The target is a DUF2753 family protein from Vibrio parahaemolyticus, or possibly one domain of it. Its binding site is a mostly helical surface of hydrophobic and polar side chains, with acidic residues in the adjoining loops.

Target sequence: MISEWEKHTLLADTALQLDDPVRSILHYQQALSLSEDISECVEIEADERLLISVISCHNLAQFWRWAGDTEYELKYLQLASEKVLTLIPQCPNQNCASFIDSIGWCTKTP

Starting nanobody (VHH): QVQLQESGGGLVQAGGSLRLSCAASGSISSNNPAGWYRQAPGKQREFVAISLNEIESAAGSVKGRFTISRDNAKNTVYLQMNSLEPEDTAVYYCNVVKGTSSYWGQGTQVTVSA

In silico complex, binder last:
Amino acid sequence: MISEWEKHTLLADTALQLDDPVRSILHYQQALSLSEDISECVEIEADERLLISVISCHNLAQFWRWAGDTEYELKYLQLASEKVLTLIPQCPNQNCASFIDSIGWCTKTP
Amino acid sequence: QVQLQESGGGLVQAGGSLRLSCAASGSISSNNPAGWYRQAPGKQREFVAISLNEIESAAGSVKGRFTISRDNAKNTVYLQMNSLEPEDTAVYYCNVVKGTSSYWGQGTQVTVSA
């Protein structure tokens, strides 16, 4: 399941580098669909499942930025942000340092 | 195997409109992504518009002026081009991905005069 996700992600990236966005969107959408299946697979670690989901949304946001479609770009940025928020514990104001480190972890992933 | 044939190109004055058609020789569905590209002389091929499932999107440079659409019963993809400008002059290509294969038409010339 994860290896199929990686395959489609690589195929999508490669297609865009080769100036074939029609093929690229096919593979990015397939990777997103796989990330939703992975998100429900309890045998995969929760952090890894969520990271794969965030990366998949971010890749689509970058695709739509490349394509010049701000509406779809924002859609996938919002979806990625919503998924990152599910990682955020409730943060008392006194303990936000650990919370900031957690967000930094997620934002370093392309 | 799918063969694609573009039509509808030609000479048009600035501000005018054209509708390009891309007829496929085999069955295509909304799950087969399709798009339009263009190449002006001396330039690299440029993305114009893409359709996959419910998504229909045009490149930023032509957004609001160009619209992609499909008629899957006729195995045809369209590009409606409005408010044409001289910089839209190019050969326009249709592309469809089906399975692992990417299919391209031969192109249709669009020339926009001032």

Residues are numbered sequentially along each chain, not by an antibody scheme. One part of the site runs from target D19 to Q30, and the other includes F63, W64, W66, D69 and Y72. All structures and changes in binding described here came from computation, not experiment. Each mutant was compared with the parent sequence, meaning the best design up to that point, and all mutations were in the nanobody.

## Mutant 1: V97E

V97, in CDR3, rested against target V22 and R23. With glutamate there, predicted affinity decreased sharply, and the parent sequence was kept. The mutant could not be placed on the target with confidence. A charge is probably costly beside the hydrophobic V22, even with an arginine nearby.

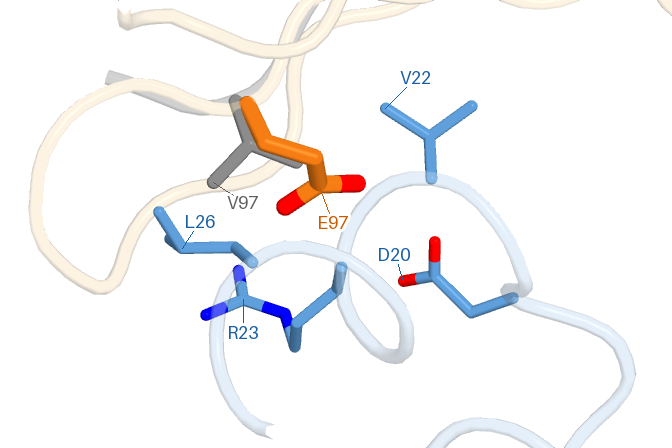
V97E overlaid on the parent's pose, with the old side chain in gray, the new one in orange and target D20, V22, R23 and L26 in blue. In every panel, a dashed line is a polar contact in that particular model; the text counts only contacts that most of the models share.

## Mutant 2: S102Y

S102, also in CDR3, only grazed target D20 and R23. The tyrosine mutant was inferior by the score and was dropped. Its binding pose was uncertain, perhaps because a large ring does not fit this edge of the interface.

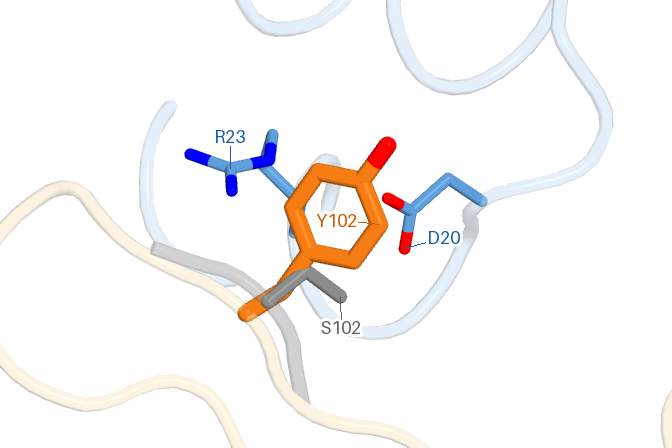
S102Y overlaid on the parent's pose, with target D20 and R23.

## Mutant 3: L52I/G99S

L52 in CDR2 packed against target I25 and Q29, while G99 in CDR3 had no consistent contact. The predicted effect was negative, and neither mutation was kept. No reliable pose emerged. Isoleucine's branch near the backbone may have spoiled the fit, but the serine could also have been responsible.

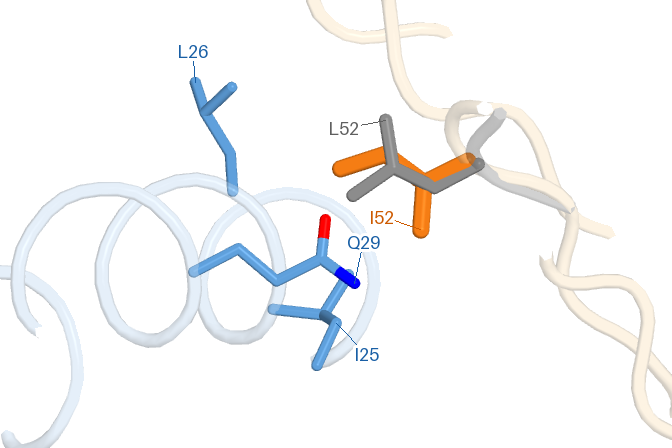
L52I with target I25, L26 and Q29.

## Mutant 4: E56N

E56 in CDR2 made only glancing contact with target Y72. Predicted affinity increased with asparagine, and E56N entered the parent sequence. The new side chain was just as peripheral, so the contacts do not explain the gain. Removing a negative charge may have helped near a site bordered by aspartates.

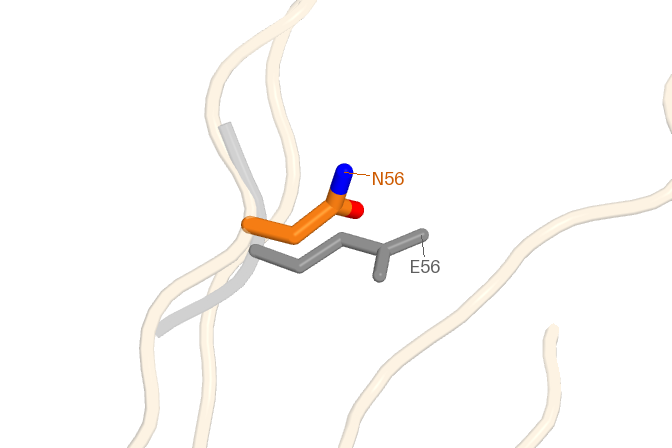
E56N, with no target residue close enough to be drawn.

## Mutant 5: P33A

P33 in CDR1 lay against target V22 and L26. The alanine mutant was superior by the score and became the parent sequence. A33 kept only the V22 contact, but nanobody L52 now reached L26. Removing the proline ring may have let neighboring residues settle more closely onto the helix.

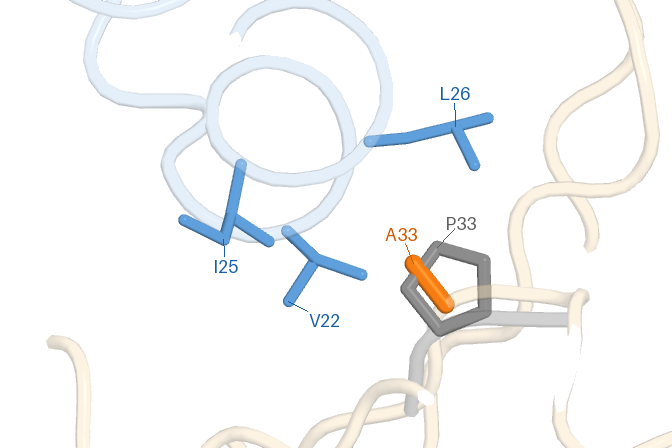
P33A with target V22, I25 and L26.

## Mutant 6: L52P

Nanobody L52 now covered target I25, L26 and Q29. Proline had a strongly negative predicted effect, so leucine stayed. The modelled complex was unreliable. Proline lacks leucine's reach and restricts the backbone, and either could have disturbed CDR2.

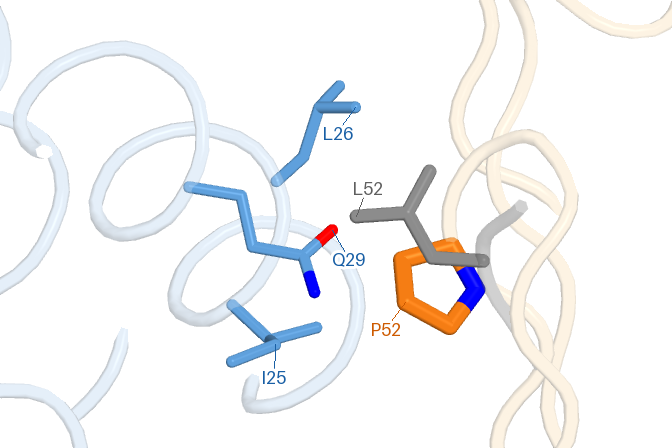
L52P with target I25, L26 and Q29.

## Mutant 7: S57D

S57 in CDR2 packed against target W64 and Y72 and hydrogen-bonded to D69. Predicted affinity decreased steeply with aspartate, which was discarded. D57 still touched both rings, but the hydrogen bond had given way to two negative charges close together. That repulsion is the likely cause.

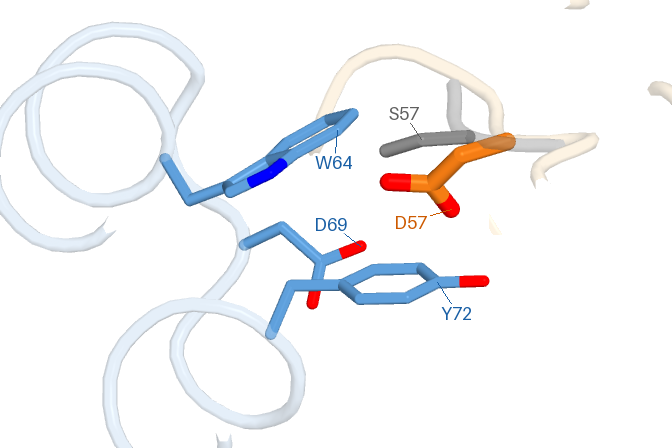
S57D with target W64, D69 and Y72.

## Mutant 8: N56I/S102A

In the nanobody, N56 brushed target Y72 and S102 brushed R23. The double mutant was about level by the score, leaving the parent sequence unchanged. Both replacements remained marginal, and framework residue F47 lost its contact with target A67. Neither polar group seemed essential, although opposing effects could have cancelled.

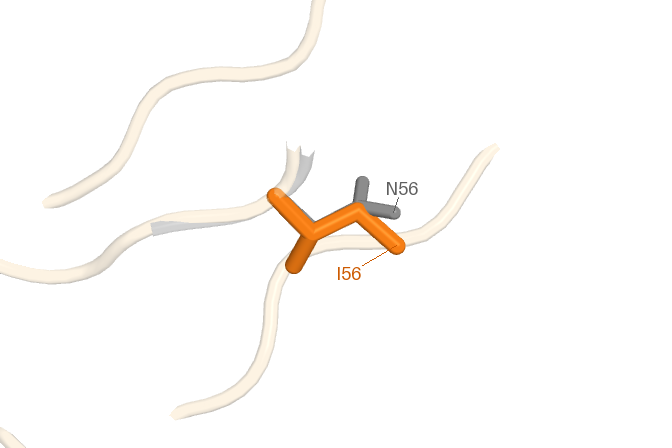
N56I, with no target residue near enough to show.

## Mutant 9: I55S/V97W

I55 in CDR2 sat against target Q29, W64 and Y72, and V97 in CDR3 against V22, R23 and L26. Together the mutations were far inferior by the score and were not retained. There was no trustworthy pose to inspect. Serine may have stripped away hydrophobic packing, or tryptophan may have crowded the helix; this mutant cannot separate the two.

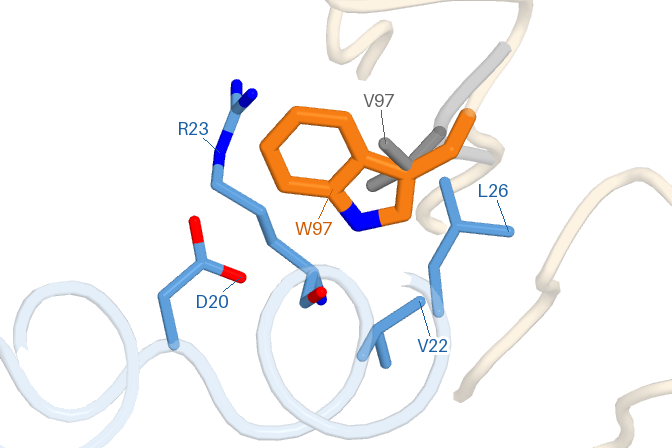
V97W overlaid on the parent's pose, with target D20, V22, R23 and L26.

## Mutant 10: S102E

Nanobody S102 lay just within reach of target R23. The predicted effect of glutamate was large and negative, so serine remained. E102 packed against R23 and formed a salt bridge with it, but also came close to the like-charged target D20, while nanobody F47 lost A67. Repulsion plausibly outweighed the new bridge. Given the tyrosine and alanine mutants, this position seemed to prefer something small and neutral.

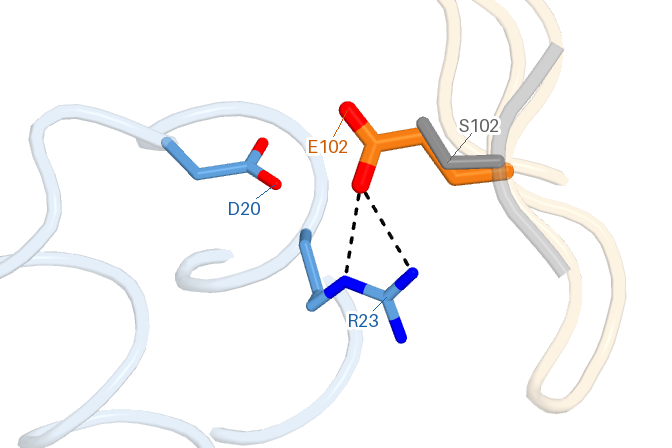
S102E with target D20 and R23.

## Mutant 11: G99A

G99 in CDR3 now skimmed target R23 and L26. Predicted affinity hardly moved with alanine, and the mutation was not adopted. A99 lightly touched L26 and H27. Elsewhere, nanobody A33 gained contact with L26, and framework R45 lost its hydrogen bond to the backbone of target D19. The added methyl group apparently fitted without net benefit.

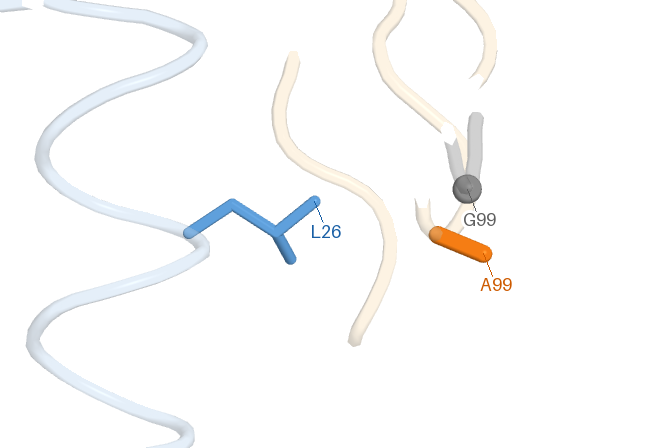
G99A with target L26.

## Mutant 12: T100I

T100 in CDR3 hydrogen-bonded to target R23 through its own backbone. The predicted effect of isoleucine was neutral, and the parent sequence stood. I100 made the same bond, which probably explains the tolerance: a backbone interaction can survive a change of side chain.

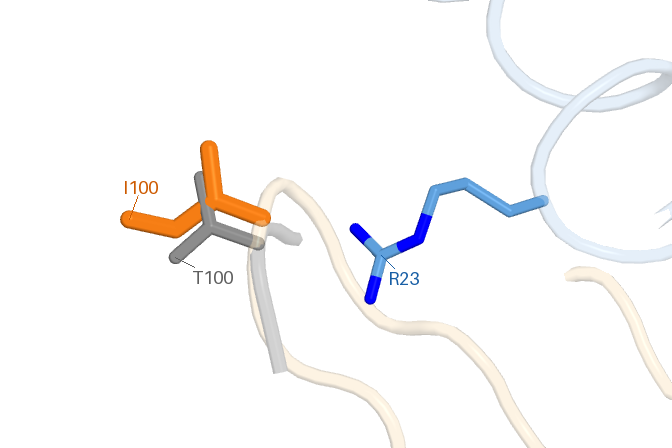
T100I with target R23.

## Mutant 13: S101Q

S101 in CDR3 had only a faint contact with target R23. The glutamine mutant was comparable by the score and was not carried forward. Its longer side chain engaged R23 no further, and nanobody R45 lost its hydrogen bond to the D19 backbone. Neither that bond nor this side chain appeared to matter much.

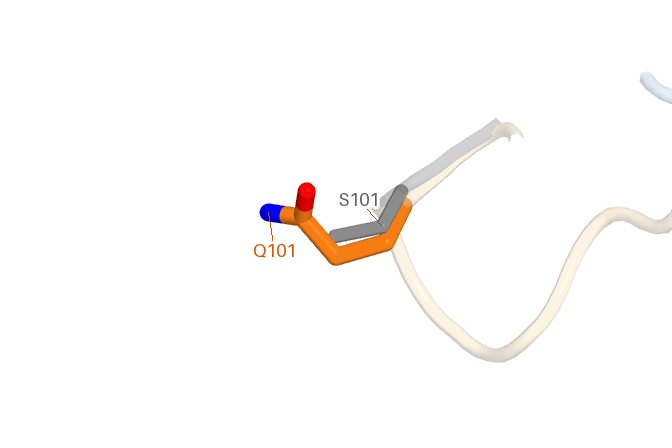
S101Q, with no target residue in drawing range.

## Mutant 14: I50L/K98E

I50 in CDR2 packed against target V22, I25 and W64, whereas K98 in CDR3 had no stable partner. Predicted affinity increased, and both mutations joined the parent sequence. L50 kept I25 and W64 but exchanged V22 for F63, and E98 only grazed L26. In addition, nanobody A33 packed against L26, the G99 backbone hydrogen-bonded to target H27, and F47 lost A67.

Leucine may have fitted the hydrophobic patch better, or the charge reversal may have shifted CDR3. Neither mutation was tested alone, so the credit belongs to the pair.

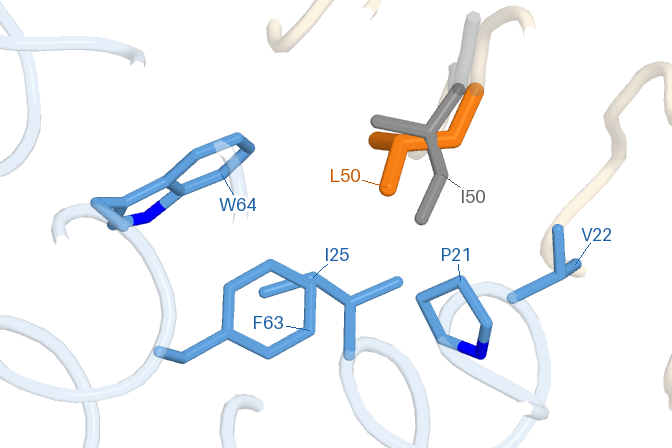
I50L with target P21, V22, I25, F63 and W64.

## Mutant 15: N56S

Nanobody N56 still sat at the fringe of target Y72. Serine left predicted affinity essentially unchanged, so asparagine stayed. The contact remained slight. Asparagine, serine and isoleucine (the last in a double mutant) had all fared similarly, suggesting that losing glutamate mattered more than which neutral residue replaced it.

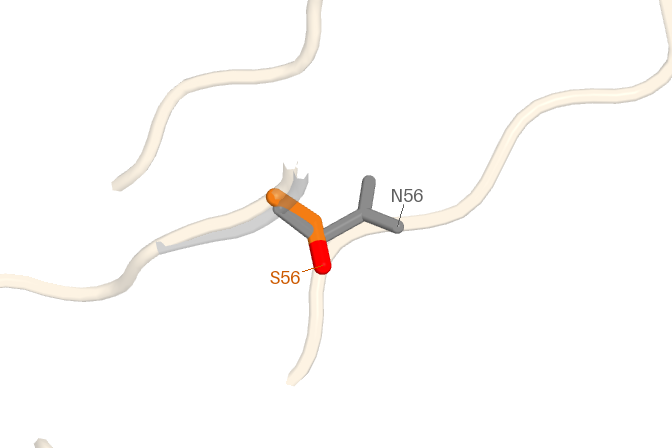
N56S, with no target residue close enough to appear.

## Mutant 16: L50Y

Nanobody L50 nestled among target I25, F63 and W64. The tyrosine mutant was much inferior by the score and was set aside. Its pose could not be established. The rigid ring and its hydroxyl were probably too bulky and polar for a space that accepted leucine and isoleucine.

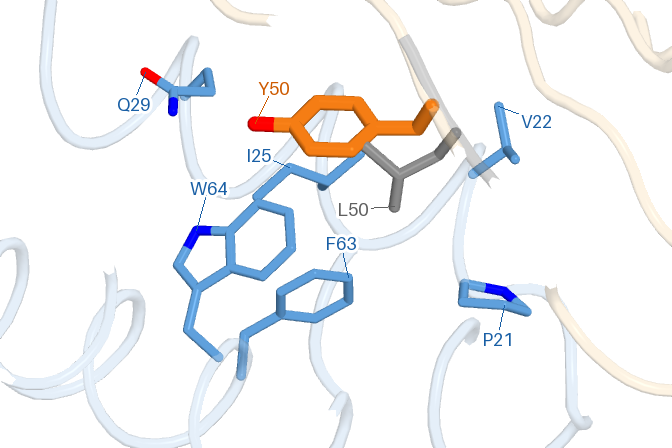
L50Y with target P21, V22, I25, Q29, F63 and W64.

## Mutant 17: L50K

Lysine replaced the same leucine, which faced target I25, F63 and W64. The predicted effect was strongly negative, and the parent sequence was retained. No dependable pose was found. Burying a charge among these nonpolar side chains would be costly, consistent with a position that needs a medium-sized aliphatic residue.

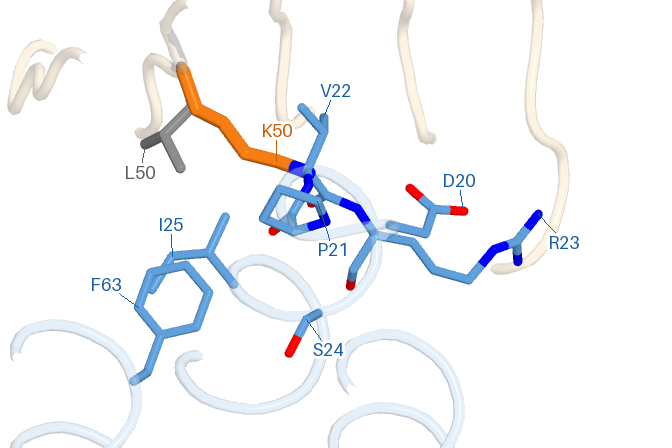
L50K overlaid on the parent's pose, with target residues including V22, I25 and F63.

## What the predictions favor

The best design was mutant 14, carrying P33A/I50L/E56N/K98E. It was far superior to the starting nanobody by the score, and its interface was predicted with confidence.

Final sequence: QVQLQESGGGLVQAGGSLRLSCAASGSISSNNAAGWYRQAPGKQREFVALSLNEINSAAGSVKGRFTISRDNAKNTVYLQMNSLEPEDTAVYYCNVVEGTSSYWGQGTQVTVSA

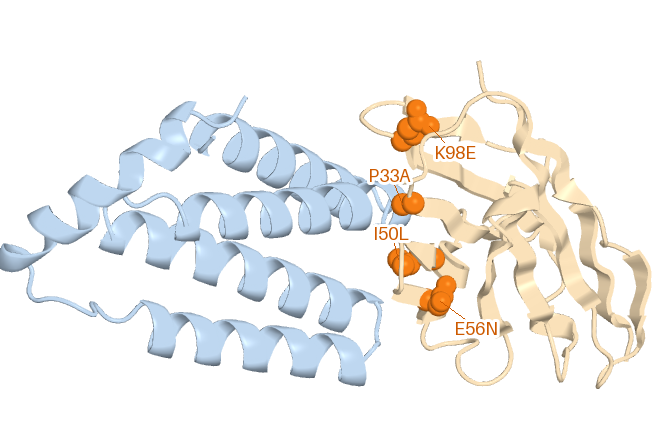
The final complex, with the target in pale blue, the nanobody in pale orange and the side chains that differ from the start as orange spheres.

The predictions favor a closely fitted hydrophobic center. In the nanobody, that means a small A33 against target V22 and L26, with moderate aliphatic side chains nearby: L50 on I25, F63 and W64; L52 on I25, L26 and Q29; I55 on Q29, W64 and Y72; and V97 on V22, R23 and L26. The framework aromatics Y37 and F47 covered target P21, V22 and W66, though neither was varied.

Around that center, the predictions favor polar partners matched to the target. Nanobody S57 hydrogen-bonded to target D69 and K63 formed a salt bridge with it, while Y37 hydrogen-bonded to D20 and the V22 backbone. The backbones of G99 and T100 bonded to target H27 and R23, and modest side-chain changes were tolerated at nanobody positions 99 to 101.

The predictions argue against charge at nanobody positions 50 and 97, a large ring at 50 or 102, and proline at 52. They favor a neutral residue at 56, and no acid at 57 or 102, where it would sit beside target D69 or D20.